Editing a minibinder against a Rhizobium universal stress response protein

The target, a universal stress response protein from Rhizobium: MKPQFHLPLSTYPDPSSFTIVDNAIDLARQNDADLVASIPQVRIPQVHQPFPTFIDVDTWRGQAEGYSRDSGNSLREHVTDAISETGFEVRIHGFEVREPFVYERFSEIARCHDLSIVEASELSRQLSETLLFGSGRPLVLFPATSVCSRVDTIAVAWDGSATAARALSCARIFIERATKVQVISITDDKEIDEANRALLIASLKHSGFDVEDVSIQAGGETATAAIQSAARERKADLLVAGGFGHSRLREFILGGVTRELLVKADLPVLLAH

The starting binder, a 67-residue minibinder: MKKSRKESRKPALQLYLIYIIYYINKLIDDDDDDDDDDDDDDDDEDIYELKQFKDRALNLIEVYFNS

In silico complex, binder last:
Amino acid sequence: MKPQFHLPLSTYPDPSSFTIVDNAIDLARQNDADLVASIPQVRIPQVHQPFPTFIDVDTWRGQAEGYSRDSGNSLREHVTDAISETGFEVRIHGFEVREPFVYERFSEIARCHDLSIVEASELSRQLSETLLFGSGRPLVLFPATSVCSRVDTIAVAWDGSATAARALSCARIFIERATKVQVISITDDKEIDEANRALLIASLKHSGFDVEDVSIQAGGETATAAIQSAARERKADLLVAGGFGHSRLREFILGGVTRELLVKADLPVLLAH
Amino acid sequence: MKKSRKESRKPALQLYLIYIIYYINKLIDDDDDDDDDDDDDDDDEDIYELKQFKDRALNLIEVYFNS
């Protein structure tokens, strides 16, 4: 069975980096997955100017739509170049969309795939939030400086929540190919049911995984910082996490923990809601 | 590797200004539409689109000018 990976590529006002294209291709190839790059042609709503020559809105609309077209063509060209020597194929899904609905359309497309691959950055934060909370699918976040490596060691952030369990379920594509799984829990932030945690570790071991049991204290760090630090110290290639923080999903307010991962992840992260 | 934010600041500002004009257009049109009662759903769609456009424009300003 071939996993279906989705790469949303922004075209306006700031196009997606070529780096995230390269990382997405590498991730899909190592997992024998199909990859679909979705690329918008942005349309800016036509507006009536109340005064002649007050603002040249028609020229600005044309420039924005032209920029989206040119950026989209550049991204298509980079995808073609990146796969030309590999034998790997990337399907391009082009679509036309009005500007205020670009992220909503990305979310609709993402629902049709197993996961979406995005860069962890301030520039991509709103896209990532929209996909995380609106697509029903997990995200794989790459730090902007990251180069995709083989995913052999996977760290799982475990707090016993339904969200953590969902993130683990969403990560099955990667976990089945991994050689080692680290179950990481923070003991000084939220009460952890240790018997339940032991049950998870036993279940993973019975499935045949090499499981490392890791309990840490956050101390003065955020839960997100502590988990990432522990994973990096133990050479994890991918961190699997559910939504963190003291608040549940809020459509209008981003929790600090989730925002920290979407913007400042320092290793690849699979994030599920 | 970081892309220059200067390249995106002009498009982000342009989009924000288009939002303001779009908002003004909707205020003007509200004065005329009481006679057209076969399509109350247009007002709800306009409000939703305006809210989405506002959120998008404000986020662009936050990202490209305040970070």

The binder meets the site with two helices. Helix 1 faces the target's Y12–P15 loop, its I44–H48 loop and the helix bearing W60. Helix 2 runs along target E99–E104 and E122–Q126. All structures and binding outcomes here are computed, not measured.

Edits always refer to the binder. Each candidate is built on, and compared with, the baseline, meaning the best design so far.

1. In the I18L/E49R variant, predicted recognition of the target is intact. In helix 1, leucine keeps isoleucine's contacts with target I44 and W60 and also reaches E99. In helix 2, reversing the charge at position 49 trades a salt bridge with target R98 for one with E104. The pose shifts, and gains and losses seem to balance. The baseline stands.

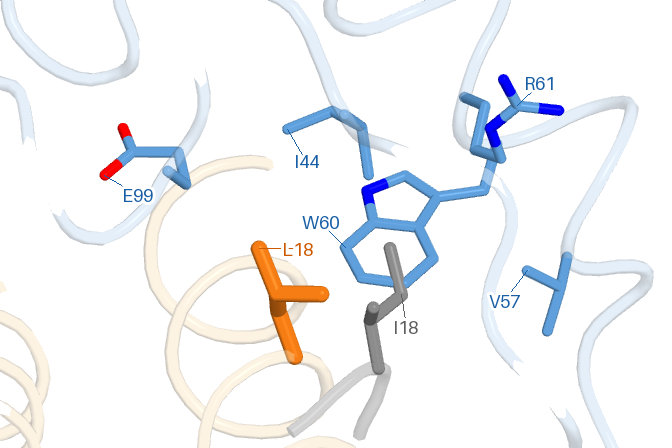
I18L among target I44, W60 and E99, with the old side chain gray, the new one orange and target residues blue. Throughout, dashed lines are the polar contacts of just the one model drawn; the text goes by what most predictions agree on, which may be fewer bonds.

2. For S8V with D33N, predicted binding improves greatly. Serine 8, early in helix 1, hydrogen-bonds to target D14, whereas valine packs against target Y12, P13 and Y67, rings that suit a nonpolar neighbor. The pose shifts, and binder R9 pairs with D14. Position 33 makes no lasting contact in either form, so valine is the likelier cause, though it is not tested alone. Both edits enter the baseline.

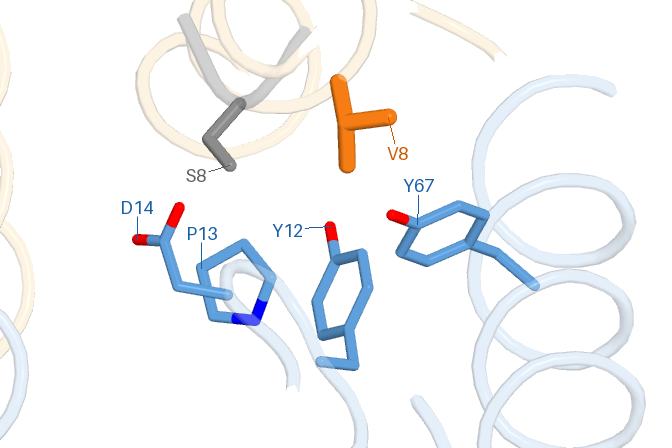
S8V beside target Y12, P13, D14 and Y67.

3. P11Q and V63I put predicted binding above the baseline. Proline 11 only grazes target W60, while glutamine rests on it and hydrogen-bonds to target Q63. Removing proline may also steady helix 1. In helix 2, the longer isoleucine keeps valine's contact with target L123 and adds E122. Either edit could help, and both are carried forward.

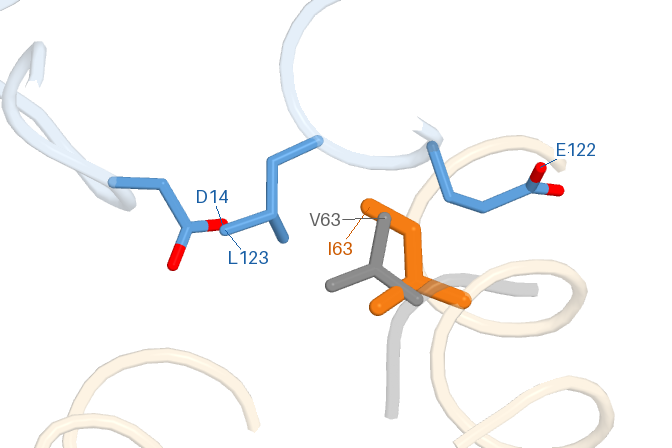
V63I near target E122 and L123.

4. With V8A and Y48R, binding is expected to fall far below the baseline. Alanine gives up valine's packing on target Y12, P13 and Y67, and the shifted pose loses the salt bridge from binder R9 to target D14. Arginine 48 stays on target F101 and replaces tyrosine's hydrogen bond to E104 with a salt bridge. Lost packing is the more obvious suspect, but neither edit is kept.

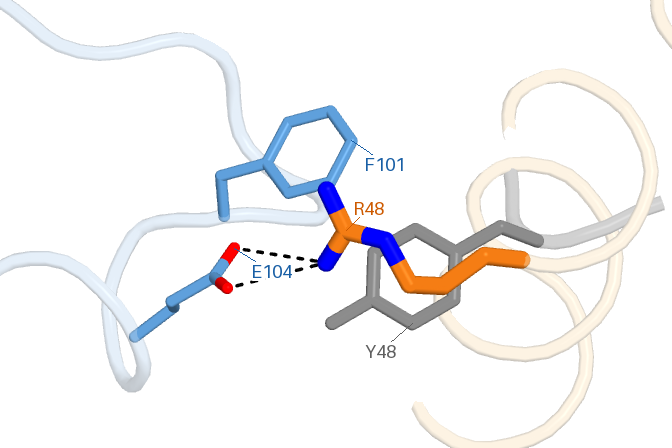
Y48R beside target F101 and E104.

5. In the Q52N/I63L variant, modelled recognition is essentially unchanged. Both helix 2 edits are conservative. The shorter amide still lies against target P100 and F101, and leucine meets target E122 and L123 as isoleucine does. These positions appear to tolerate small changes of shape. The baseline stands.

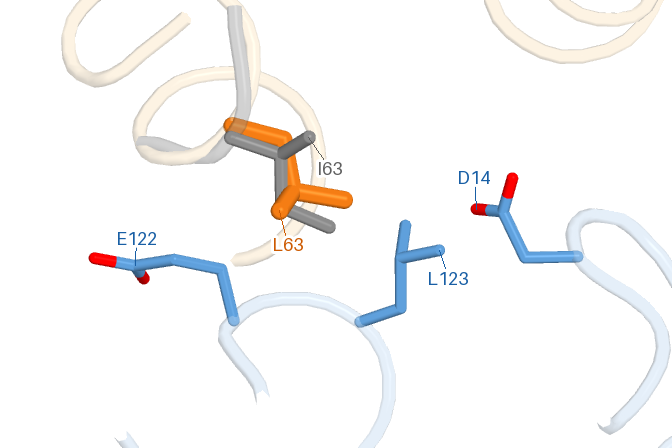
I63L near target E122 and L123.

6. For M1L with A12E, predicted binding deteriorates sharply. Glutamate 12 retains alanine's contacts with target Y12 and P13 but brings a negative charge close to target E99, where repulsion is a plausible cost. At the binder's N-terminus, residue 1 exchanges target Y67 for Q63, which may also matter. Both edits are dropped.

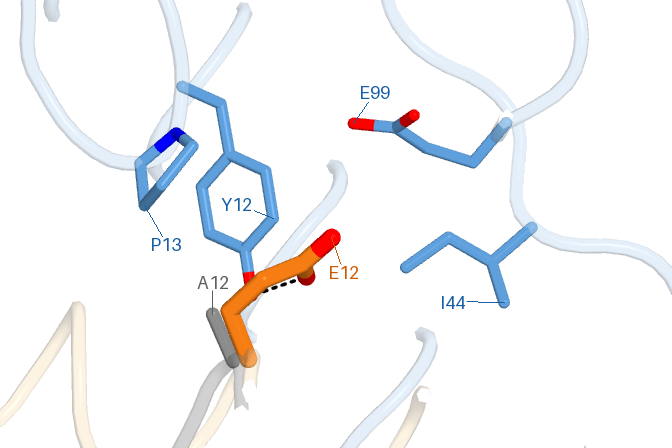
A12E among target Y12, P13, I44 and E99.

7. Y19Q and N25Q leave predicted binding far below the baseline. Tyrosine 19, in helix 1, covers target I44, P45 and V47 and hydrogen-bonds to the backbone of P45. Glutamine does neither, merely brushing target E99. Residue 25 is marginal to the interface before and after, so the missing aromatic side chain probably explains the fall. Neither edit is kept.

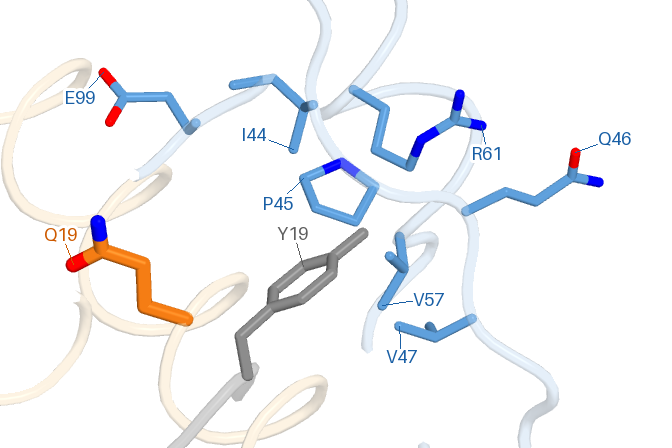
Y19Q beside target I44, P45, V47 and E99.

8. With Q14K and L60E, binding is expected to stay level with the baseline. Lysine 14 lies on target W60 as glutamine does. Glutamate 60, in helix 2, loses leucine's contact with target P13 and sits near the like-charged D14. That looks unfavorable, and the contacts do not clearly explain why it is tolerated. The baseline stands.

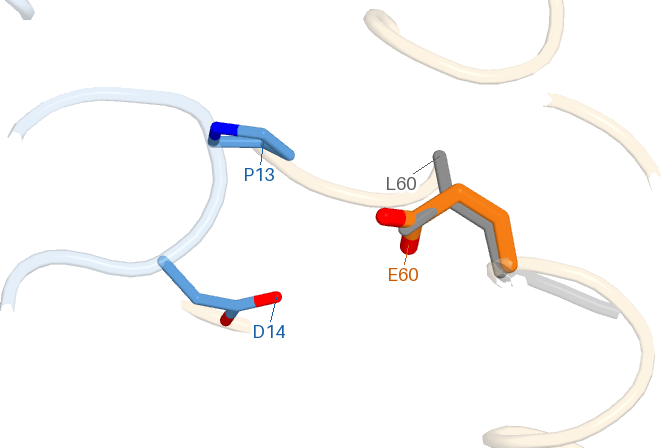
L60E near target P13 and D14.

9. In the Q14N/E62Q variant, predicted recognition is preserved. Asparagine 14 still touches target W60. Glutamate 62 forms salt bridges with target R125 and R259 but also lies near the acidic E122, while glutamine makes a hydrogen bond to R125. Giving up attraction and repulsion together may explain the even result. The baseline is unchanged.

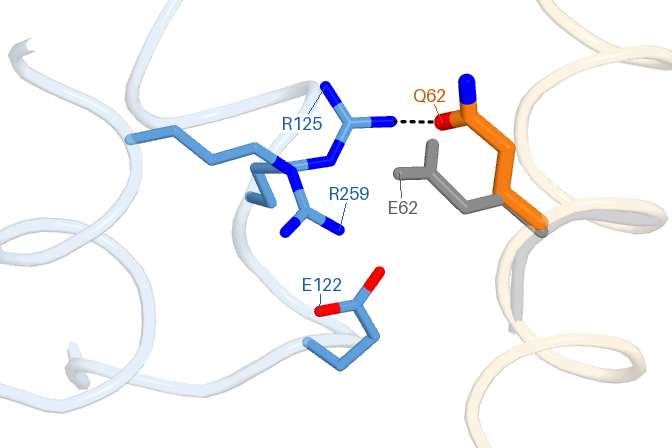
E62Q among target E122, R125 and R259.

10. For Y16Q with R56E, predicted binding deteriorates severely. The variant yields no reliable pose, so only the old contacts can be read. Binder Y16 packs against and hydrogen-bonds to target E99, while binder R56 forms a salt bridge with E99 and rests on target Y103. The edits replace both of these partners of E99, one with a like charge, which plausibly undoes the arrangement. Both are discarded.

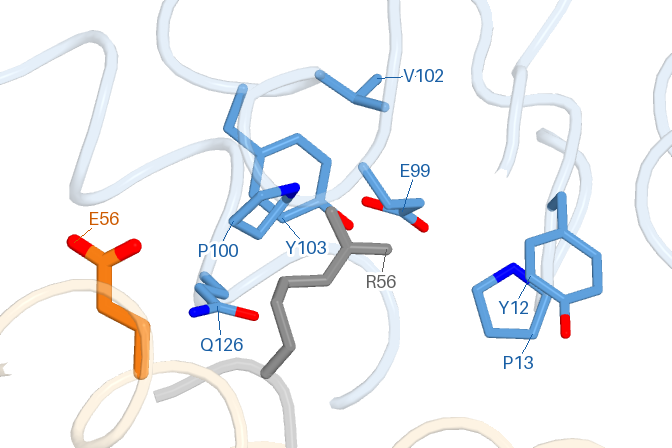
R56E, laid onto the baseline pose, near target E99, P100 and Y103.

11. L15Q and I18M bring predicted binding far down from the baseline. Again the binder cannot be placed with confidence. In the baseline, both helix 1 residues pack on target W60, and I18 also meets target V57. A polar glutamine and a more flexible methionine may cover this hydrophobic surface poorly, though their effects cannot be separated. Neither is kept.

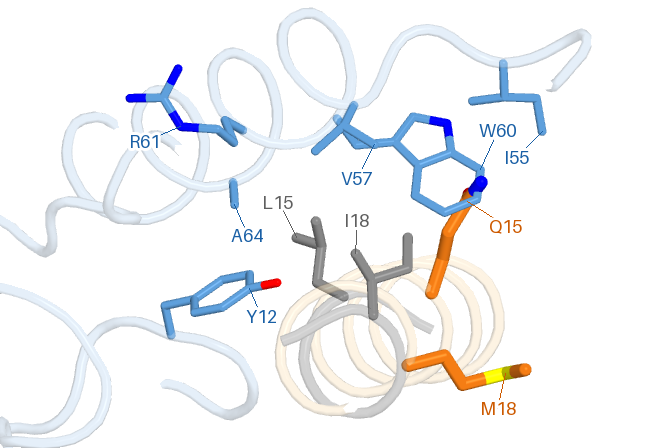
L15Q and I18M, laid onto the baseline pose, around target V57 and W60.

12. With A12G and Y19T, binding is expected to decrease greatly. Glycine lacks the methyl group that alanine sets against target Y12 and P13, and it tends to loosen helices. Threonine only grazes target V47, losing tyrosine's broad packing and its hydrogen bond to the target P45 backbone. Both edits strip away contact, and both are dropped.

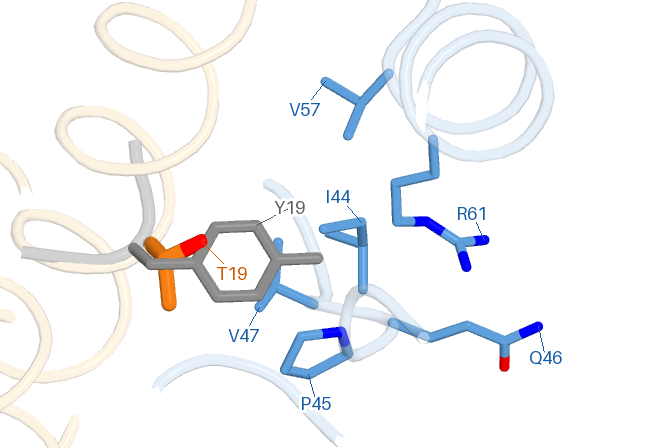
Y19T beside target I44, P45 and V47.

13. In the I18L/F53M variant, predicted recognition is poorer. Leucine 18 leaves target V57 and W60 for F51. In helix 2, phenylalanine 53 spans target E99 and P100, but methionine touches only P100. The tolerance of I18L in candidate 1 might implicate the lost ring, but that leucine stayed on W60 in a different baseline, so either edit could be responsible. Neither is kept.

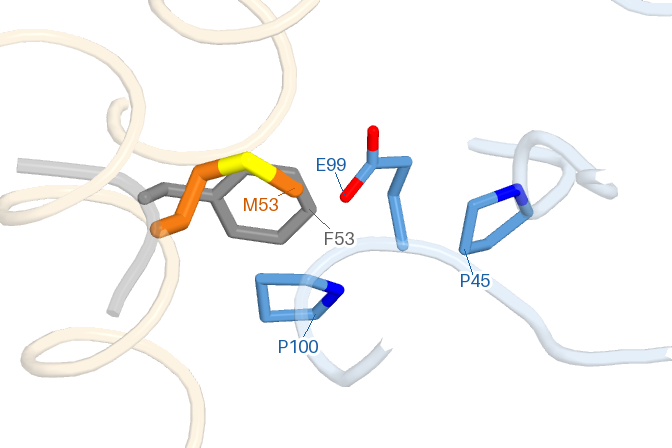
F53M near target P45, E99 and P100.

14. For A12I with L15Q, predicted binding deteriorates steeply. Isoleucine 12 keeps target P13 but loses Y12, and binder V8 comes away from both, suggesting that the added bulk disturbs the fit. Glutamine 15 still reaches target W60 and adds I55, but it offers a polar amide to nonpolar neighbors. The baseline stands.

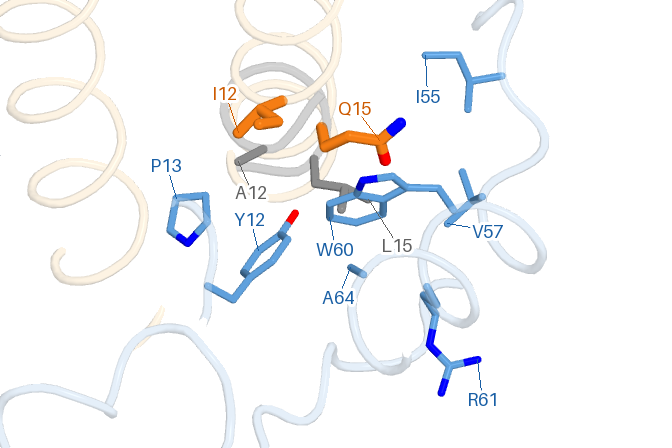
A12I and L15Q among target Y12, P13, I55 and W60.

15. R9Q and L60F leave predicted binding flat against the baseline. Glutamine 9 forfeits arginine's salt bridge with target D14, while phenylalanine 60 keeps target P13 and extends to D14. The pose shifts: binder V8 leaves target Y12 and P13, and binder K3 settles against target P15 and Y67. The new contacts may offset the lost ones. The baseline is unchanged.

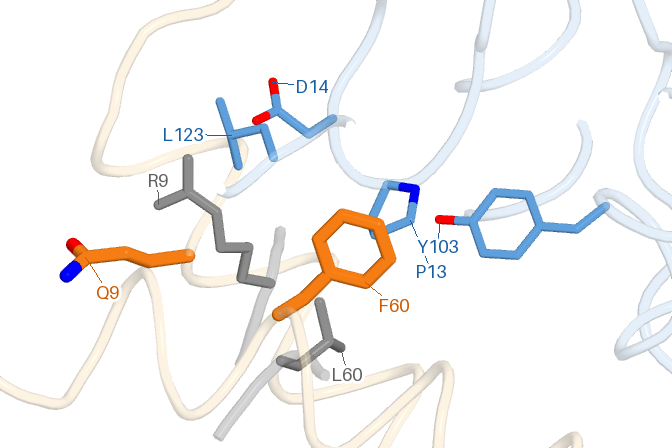
R9Q and L60F around target P13, D14 and L123.

16. With E49T and D55S, binding is expected to increase over the baseline. Threonine 49 gives up glutamate's salt bridge with target R98 but packs on P100 as well as F101. Serine 55 keeps the backbone hydrogen bond to target Q126 and adds another to the same residue. Both edits also remove negative charge from helix 2, which may help beside several target glutamates. Their shares are unknown, and both are carried forward.

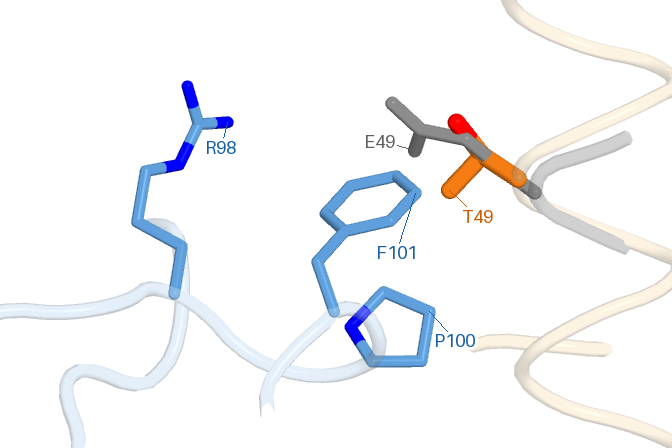
E49T beside target R98, P100 and F101.

The best design overall is candidate 16, which carries S8V, P11Q, D33N, E49T, D55S and V63I. It is predicted to bind far better than the starting design, with a confidently modelled interface.

Its sequence: MKKSRKEVRKQALQLYLIYIIYYINKLIDDDDNDDDDDDDDDDDEDIYTLKQFKSRALNLIEIYFNS

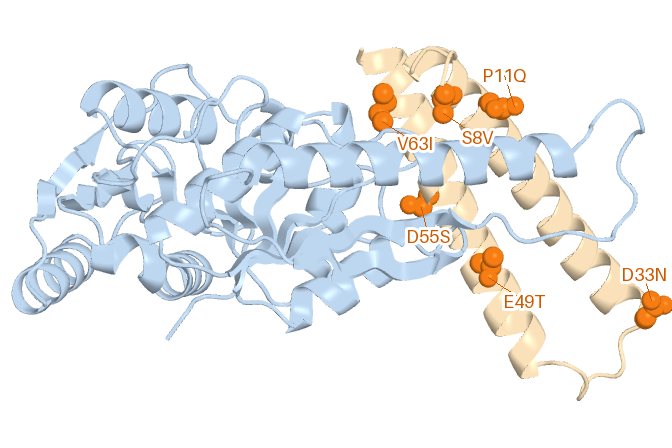
The final complex, with the target pale blue, the binder pale orange and side chains that differ from the start as orange spheres.

What does this target want from a binder? Because the edits come in pairs, the answer for any one position is an inference. On helix 1, the predictions favor close nonpolar packing: valine at 8 and a small alanine at 12 against target Y12 and P13, leucine at 15 and isoleucine at 18 on target W60, and tyrosine at 19 across target I44, P45 and V47. Glutamine at 11 adds a hydrogen bond to target Q63.

Around target E99, they favor tyrosine at binder position 16, phenylalanine at 53 and a positive arginine at 56. Elsewhere on helix 2, they favor tyrosine at 48 and threonine at 49 against target F101, serine at 55 beside target Q126, and isoleucine or leucine at 63 on target L123. Binder positions 9, 14, 52, 60 and 62 appear more forgiving.

The predictions weigh against acidic side chains near target E99 at binder positions 12 and 56, against either bulk or glycine at 12, against shrinking V8, against glutamine at 15, and against giving up the aromatic ring at 19.